Q: Which surface of the target, a DUF2703 domain-containing protein from Chloroflexota, does this nanobody cover?

Target: MAELKIELLYFEDCPHWVYGLENLNSALKDEGLHDVDVQLVLINNEEDARKEKFLGSPSFHFNGEDLWPEERTSFQIACRVYHTEDGLQGYPSVDMLREQIRAIILQS

Starting nanobody: EVQLVESGGGLVQPGRSLTLSCAASGFTSDNVVMGWYRQAPGKQRELVAAILNEFTVYADSVKGRFTISRDNAKNSIYLQMNSLRPEDTALYYCAANGSDDFGWYWGQGTQVTVSS

Predicted starting complex, target first:
């Protein structure tokens, strides 16, 4: 619990990372994780995207792993699309984030 | 159509304060993220602060010195810049997004110069 590393990876020109960050903070709060710092990681070139295995803006890495992993042969700077209960959006819902957070908490 | 109009830039001495304003029009949603970005000569544009409803985000370099706020009645955001440093010298852009768009709308920018 004490050493959960939470990163939000983003590309400047995809503004949905702000909505995603708000939802992540709400999901963390709802799951009782009040003092967890979310690190913002700017991805601004293809080398950084490959290094971080960036799946598009925004992406959410807990302990270095994407919450919704995908198999890819290349990594590009692009906006990410999520399948939410309200349809396709550029960020996950609070409920989607809570579900993934619970899964991680239960594994520890 | 979306329009963003910045004001409040100028030349100030280090340690002084400025307030930037940005008036927004043309959005059809009240769930609009707005923010301030800045670009110094020879540097990449960087986030300064953003606001979505009551939620705020700040760059580490400005935390504790800058405050973003929003006045929904005026459809405007403000950036209160205290304890200004020469490193804050930049062209400051207002930016906004209405959630259904994939990119920021940008204002024209307002110059802030911090120099003795």
């Amino acid at each position: 619990m004490a050493e959960l590393k939470i990163e939000l990876l983003y590309f400047e020109d995809c503004p949905h990372w702000v909505y995603g960050l708000e939802n992540l903070n709400s999901a963390l709060k709802d799951e009782g994780l009040h003092d967890v710092d979310v690190q913002l990681v700017l991805i601004n070139n293809e080398e950084d995207a490959r290094k971080e295995k960036f799946l598009g803006s925004p992406s959410f890495h807990f302990n270095g792993e994407d919450l919704w992993p995908e198999e890819r042969t290349s990594f590009q700077i692009a906006c990410r699309v999520y399948h939410t209960e309200d349809g396709l959006q550029g960020y996950p819902s609070v409920d989607m984030l809570r579900e993934q957070i619970r899964a991680i908490i239960l594994q520890s | 159509e979306v329009q963003l109009v910045e004001s409040g830039g100028g030349l100030v001495q280090p340690g002084r304060s400025l307030t930037l304003s940005c008036a927004a029009s043309g959005f059809t949603s009240d769930n609009v993220v707005m923010g301030w970005y800045r670009q110094a000569p020879g540097k990449q544009r960087e986030l300064v602060a953003a606001i979505l409803n009551e939620f705020t985000v700040y760059a580490d370099s400005v935390k504790g010195r800058f405050t973003i706020s929003r006045d929904n009645a005026k459809n405007s955001i403000y950036l209160q810049m205290n304890s200004l440093r020469p490193e804050d010298t930049a062209l400051y852009y207002c930016a906004a997004n209405g959630s259904d768009d994939f990119g920021w709308y940008w204002g024209q920018g307002t110059q802030v110069t911090v120099s003795s």

A: Mainly a helix running from target Pro15 to Asn25, plus loop residues Glu12, Asp13 and Asn44. Numbering is sequential along each chain, with no antibody scheme. All structures are modelled, and every effect on binding comes from a computed score rather than a measurement.

Q: What do the binder edits Asn31→Leu and Val57→Lys do?

A: Predicted binding is greatly reduced. Asn31 in CDR1 makes a backbone hydrogen bond to target Tyr19, and Val57 in CDR2 rests on target Trp17 and Leu21. Lysine's charge may suit that nonpolar patch poorly, but the variant has no reliable pose to check.

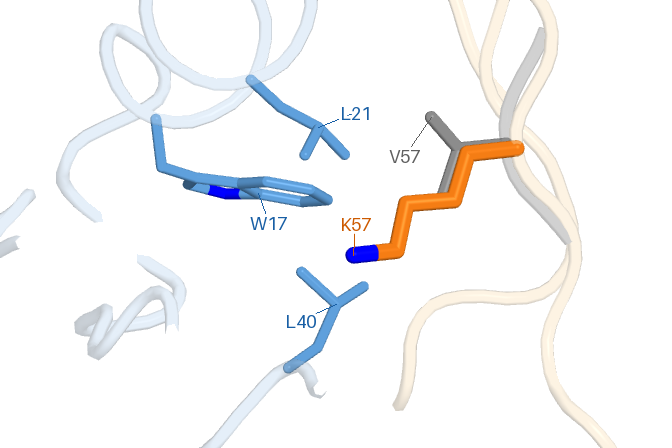
Val57→Lys overlaid on the earlier pose near target Trp17 and Leu21, with the old side chain gray, the new orange and target residues blue. Dashes in these pictures mark polar contacts in a single prediction; the text follows the consensus of the predictions, so the two can differ.

Q: And Val32→Ile with Phe55→Leu?

A: Predicted binding is improved, and this becomes the running best. Position 32 only grazes target Tyr19 either way. Leu55 keeps the ring's contacts with target Leu21 and Glu22 but not Asn25. Binder Asn53 gains a hydrogen bond to target Glu22, while binder Val57 leaves Leu21. The smaller leucine may let CDR2 settle differently, though neither edit is tested alone.

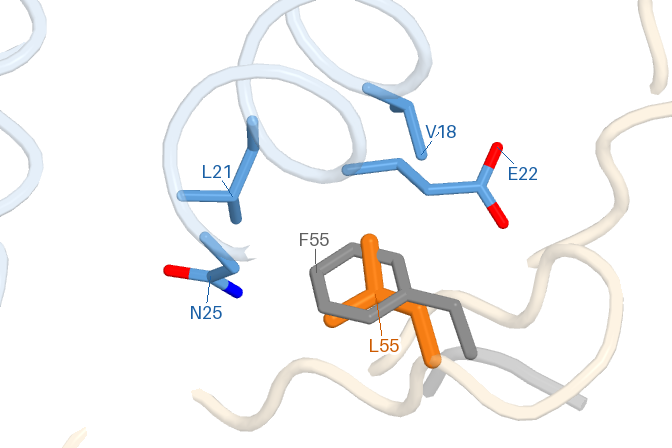
Phe55→Leu beside target Leu21, Glu22 and Asn25.

Q: Keeping those, what about Leu55→Asn and Ser99→Tyr?

A: The design is far inferior by the score and cannot be placed reliably. Asparagine puts a polar group where leucine meets target Leu21. Ser99 in CDR3 lies against target Tyr19 with a backbone hydrogen bond, a close approach that a ring might obstruct.

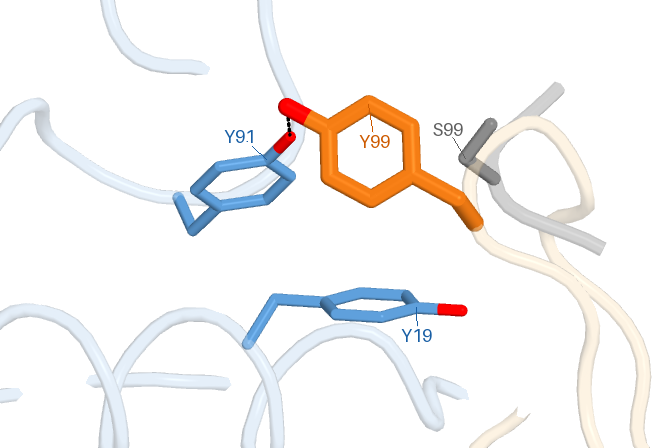
Ser99→Tyr beside target Tyr19 and Tyr91.

Q: How do Leu52→Tyr and Ser99→Phe fare?

A: The predicted effect is strongly negative. Leu52 in CDR2 nestles among target Val18, Tyr19 and Glu22, and Ser99 meets the same tyrosine. Two added rings could crowd it, although the new geometry is uncertain.

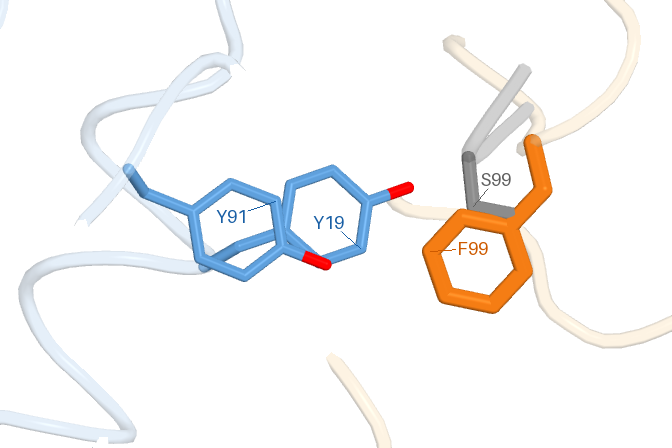
Ser99→Phe overlaid on the earlier pose near target Tyr19 and Tyr91.

Q: What about Asp101→Trp and Trp104→Leu in CDR3?

A: Predicted binding is sharply reduced, with no dependable pose. Asp101 has a backbone hydrogen bond to target His16. Trp104 covers target Pro15 and Val18 and hydrogen-bonds to the backbone of Glu12. Leucine offers less surface and no side-chain donor, which may contribute.

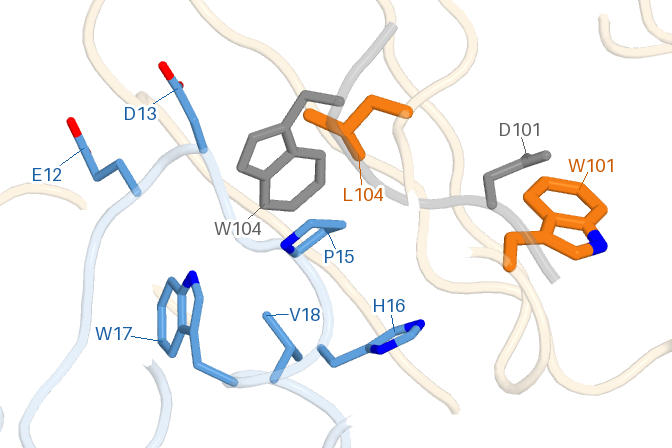
Asp101→Trp and Trp104→Leu near target Glu12, Pro15 and His16.

Q: And Leu55→Ala with Trp104→Arg?

A: By the score, it is much inferior. Alanine probably falls short of target Leu21, while arginine can donate hydrogen bonds but lacks tryptophan's broad ring for covering target Pro15. Without a trustworthy pose, both explanations are inferences.

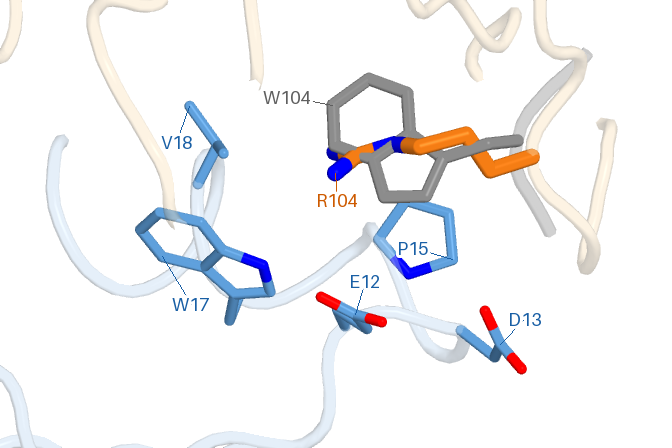
Trp104→Arg near target Glu12, Pro15 and Val18.

Q: What happens with Val33→Ile and Trp104→Met?

A: There is a large negative predicted effect, and the binder's placement is unresolved. Val33 in CDR1 sits against target Val18 and Tyr19. Both replacements are hydrophobic, so shape at either site, or the tryptophan's hydrogen bond, seems to matter too.

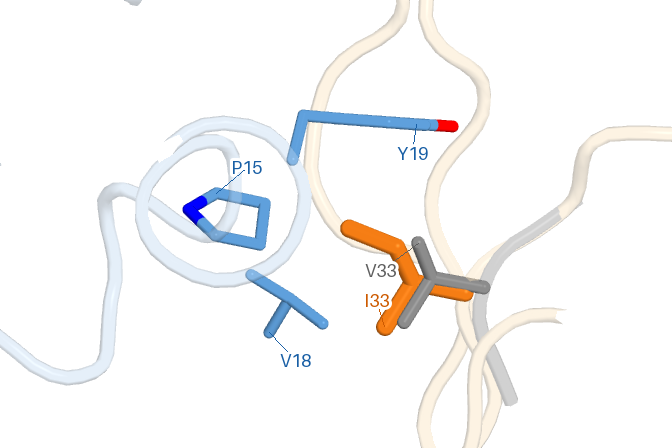
Val33→Ile beside target Pro15, Val18 and Tyr19.

Q: And Val33→Asp with Trp104→Val?

A: Predicted binding is again greatly reduced, with no clear pose. Aspartate would bring charge against target Val18, and valine would probably leave much of the tryptophan's footprint uncovered.

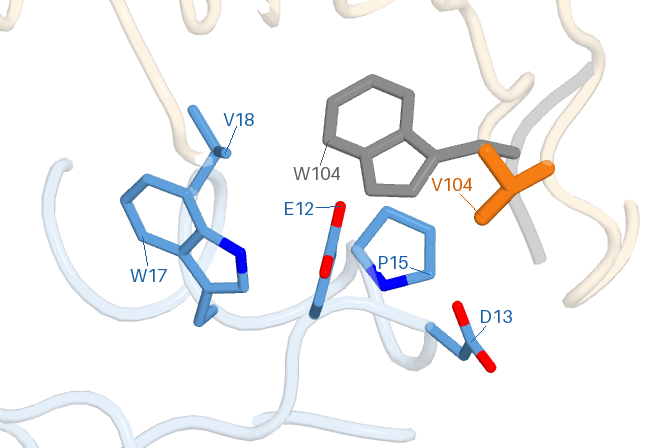
Trp104→Val overlaid on the earlier pose near target Glu12, Pro15 and Val18.

Q: How about Ile32→Leu and Leu55→Tyr?

A: This design scores as far inferior. Ile32 hardly reaches target Tyr19, but might help shape CDR1. Tyrosine at 55 may fit less well against target Leu21 and Glu22. The start accommodates phenylalanine there, however, and no reliable pose settles the cause.

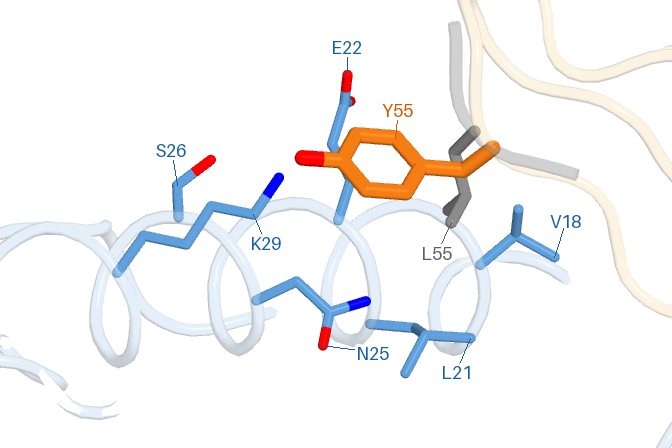
Leu55→Tyr near target Leu21, Glu22 and Asn25.

Q: What if Leu55→Tyr comes with Asn53→Lys?

A: The predicted effect is strongly negative, and the pose uncertain. Lysine might seem a natural partner for target Glu22, but it replaces an asparagine already hydrogen-bonded there. Sharing Tyr55 with the previous design casts suspicion on that edit without isolating it.

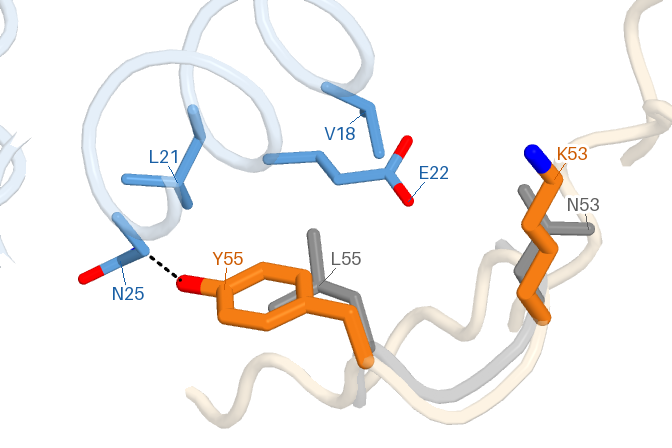
Leu55→Tyr and Asn53→Lys near target Leu21 and Glu22.

Q: What do Gly98→Glu and Phe102→Trp do?

A: The design is superior by the score and becomes the running best. In CDR3, Phe102 leans on target His16; the larger tryptophan keeps that contact and reaches target loop residues Cys79, Val81 and Gly90. Position 98 only brushes target Tyr19 before and after. Binder Asn97 gains packing against that tyrosine, while binder Asn31 loses its backbone bond to it. The wider coverage plausibly helps, but the credit belongs to the pair.

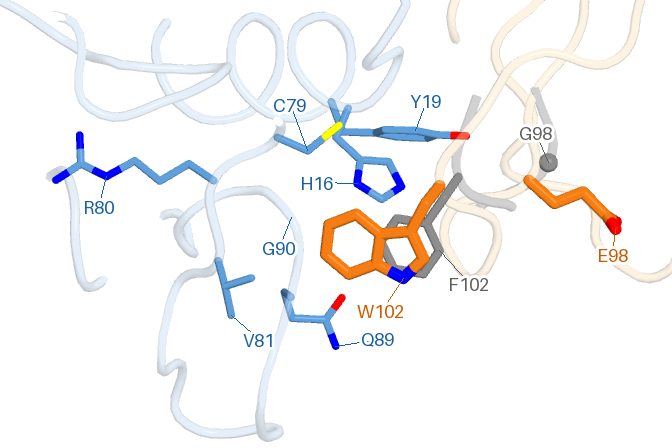
Phe102→Trp and Gly98→Glu near target His16, Tyr19, Cys79, Val81 and Gly90.

Q: From there, what about Asn97→Phe and Asp101→Phe?

A: Predicted binding is reduced by a wide margin. Phe97 touches target Pro15, His16 and Tyr19, but loses asparagine's side-chain and backbone hydrogen bonds to Tyr19. Phe101 loses the backbone bond to target His16. Binder Asn31 regains its bond, and binder Trp104 leaves target Asp13. Nonpolar bulk seems a poor substitute for this polar network.

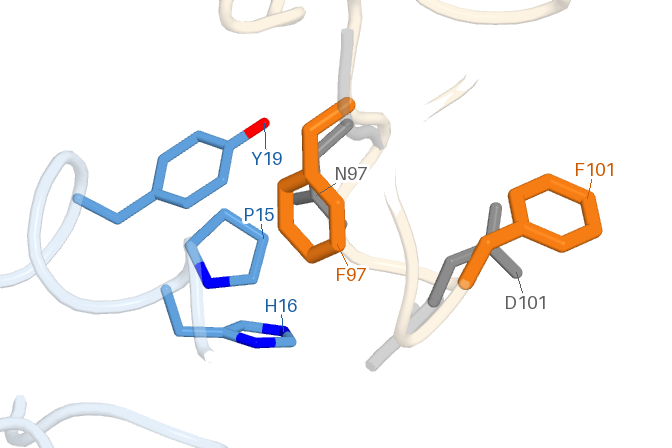
Asn97→Phe and Asp101→Phe beside target Pro15, His16 and Tyr19.

Q: And Asp101→Gly with Trp102→Tyr?

A: It is far inferior by the score. Gly101 keeps the backbone bond to target His16, but Tyr102 finds no consistent contact. Binder Asn97 loses its packing and side-chain bond to target Tyr19, although binder Asn31's bond returns. Glycine's flexibility and the smaller ring may together loosen CDR3.

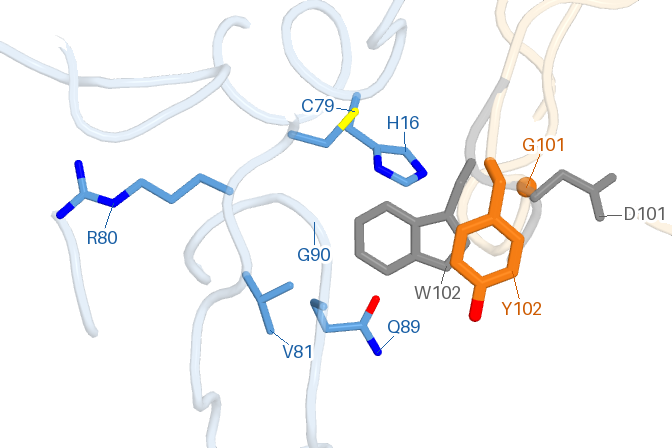
Trp102→Tyr and Asp101→Gly near target His16, Cys79 and Val81.

Q: How do Val33→Thr and Leu55→Gly compare?

A: Their predicted effect is heavily negative, with no convincing pose. Threonine resembles valine in shape but brings a hydroxyl toward target Val18 and Tyr19. Glycine removes the side chain meeting target Leu21 and Glu22. Both could erode nonpolar contact along the helix.

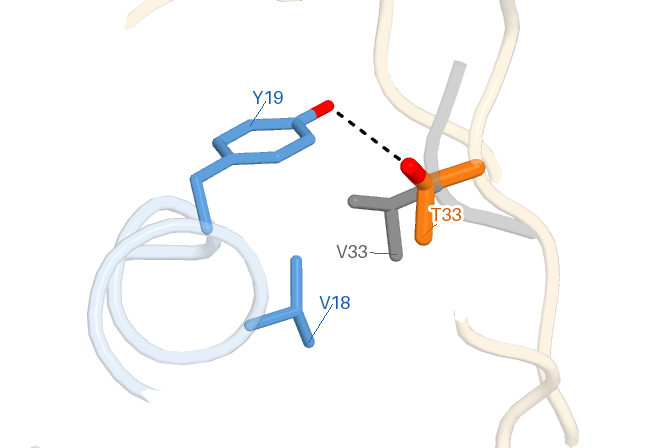
Val33→Thr beside target Val18 and Tyr19.

Q: What about Asn31→Leu and Trp102→Ile?

A: Predicted binding is essentially unchanged, so the running best stays. Leu31 lies against target Tyr19 as asparagine does. Ile102 only skims target Asp13 through His16 and Cys79, while binder Asn53 gains packing on target Glu22. The contacts do not readily explain the tie: either the tryptophan's reach is dispensable or something compensates. The result also hints that Lys57 is the greater burden in the first design.

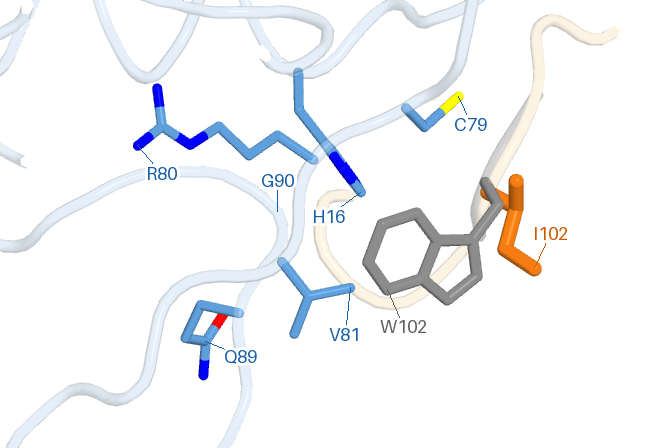
Trp102→Ile near target His16, Cys79 and Val81.

Q: And Leu52→Trp with Ser99→Asn?

A: Predicted binding is greatly reduced. Trp52 keeps target Tyr19 and Glu22 but loses Val18, which binder Trp104 picks up. Asn99 only grazes target Tyr19 and Tyr91, without the backbone bonds to His16 and Tyr19 that serine has in the running best. Binder Asn53 also loses its bond to target Glu22. The larger side chains may displace both loops.

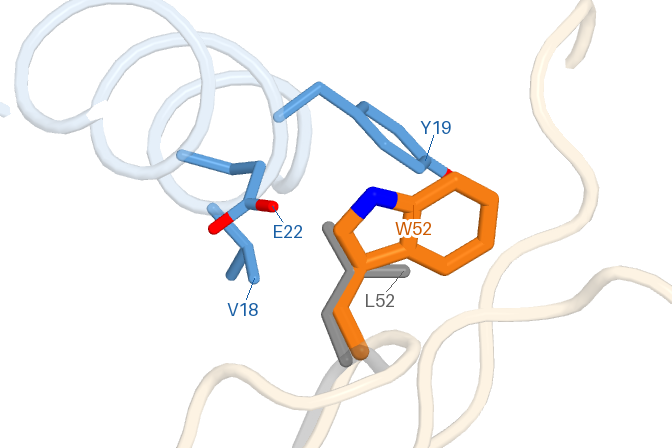
Leu52→Trp beside target Val18, Tyr19 and Glu22.

Q: What comes of Asn53→Ser and Asn97→Asp?

A: A design much inferior by the score. The shorter Ser53 loses the hydrogen bond to target Glu22. Asp97 retains contact with target Pro15 and the backbone bond to Tyr19, but loses its side-chain bond and packing there. Asparagine's reach at 53 and its neutral amide at 97 may both matter.

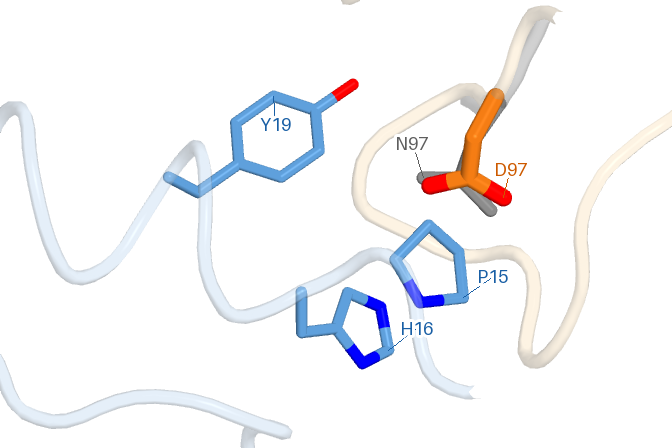
Asn97→Asp beside target Pro15, His16 and Tyr19.

Q: And Leu55→His with Ser99→Glu?

A: The predicted effect is strongly negative, and no firm pose emerges. Histidine is a more polar neighbour for target Leu21, and glutamate may be too long or too charged for serine's place beside target His16 and Tyr19.

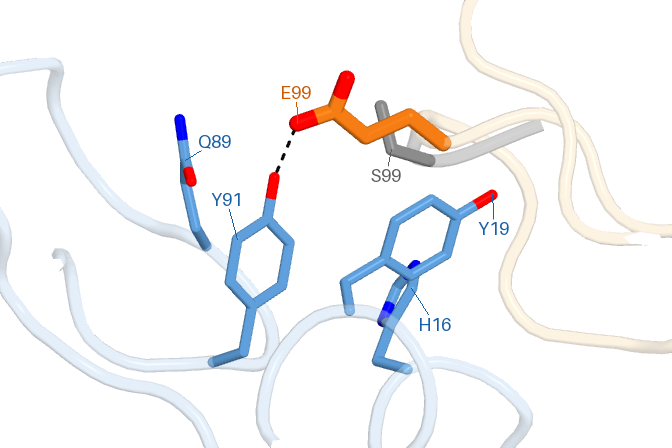
Ser99→Glu near target His16, Tyr19 and Tyr91.

Q: Which design is best overall?

A: The one carrying Val32→Ile, Phe55→Leu, Gly98→Glu and Phe102→Trp. Its predicted binding is greatly improved over the start, with moderate confidence in the modelled interface.

Its sequence: EVQLVESGGGLVQPGRSLTLSCAASGFTSDNIVMGWYRQAPGKQRELVAAILNELTVYADSVKGRFTISRDNAKNSIYLQMNSLRPEDTALYYCAANESDDWGWYWGQGTQVTVSS

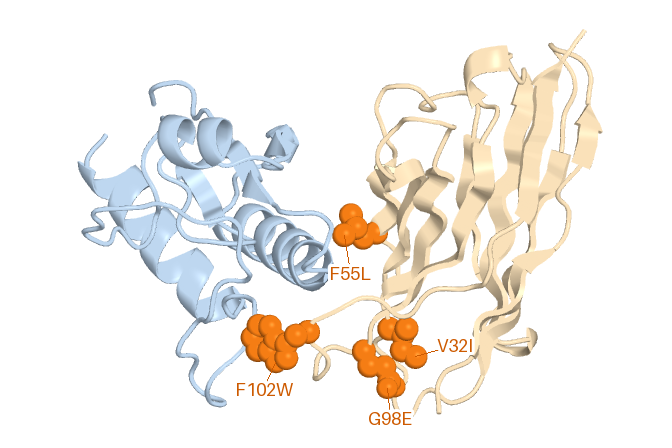
The final complex, with the target pale blue, the binder pale orange and side chains that differ from the start as orange spheres.

Q: So what does this target want from a binder?

A: The predictions favor a close fit around target Val18 and Tyr19: modest aliphatic side chains at binder Val33 and Leu52, a neutral amide at Asn97 and a small residue at Ser99. Along the helix, they favor binder Asn53 bonding to target Glu22, with nonpolar Leu55 and Val57 against target Leu21 and Trp17 respectively.

In CDR3, they favor keeping Asp101 beside target His16, and Trp104 covering target Pro15 while bonding to the Glu12 backbone. Binder Trp102 extends the interface, although isoleucine there scores similarly when paired with Leu31.

They disfavor extra bulk at binder positions 52 and 99, polar or tiny residues at 55, and replacing Val33, Asn97 or Trp104. Because the edits come in pairs, each single-position preference remains an inference.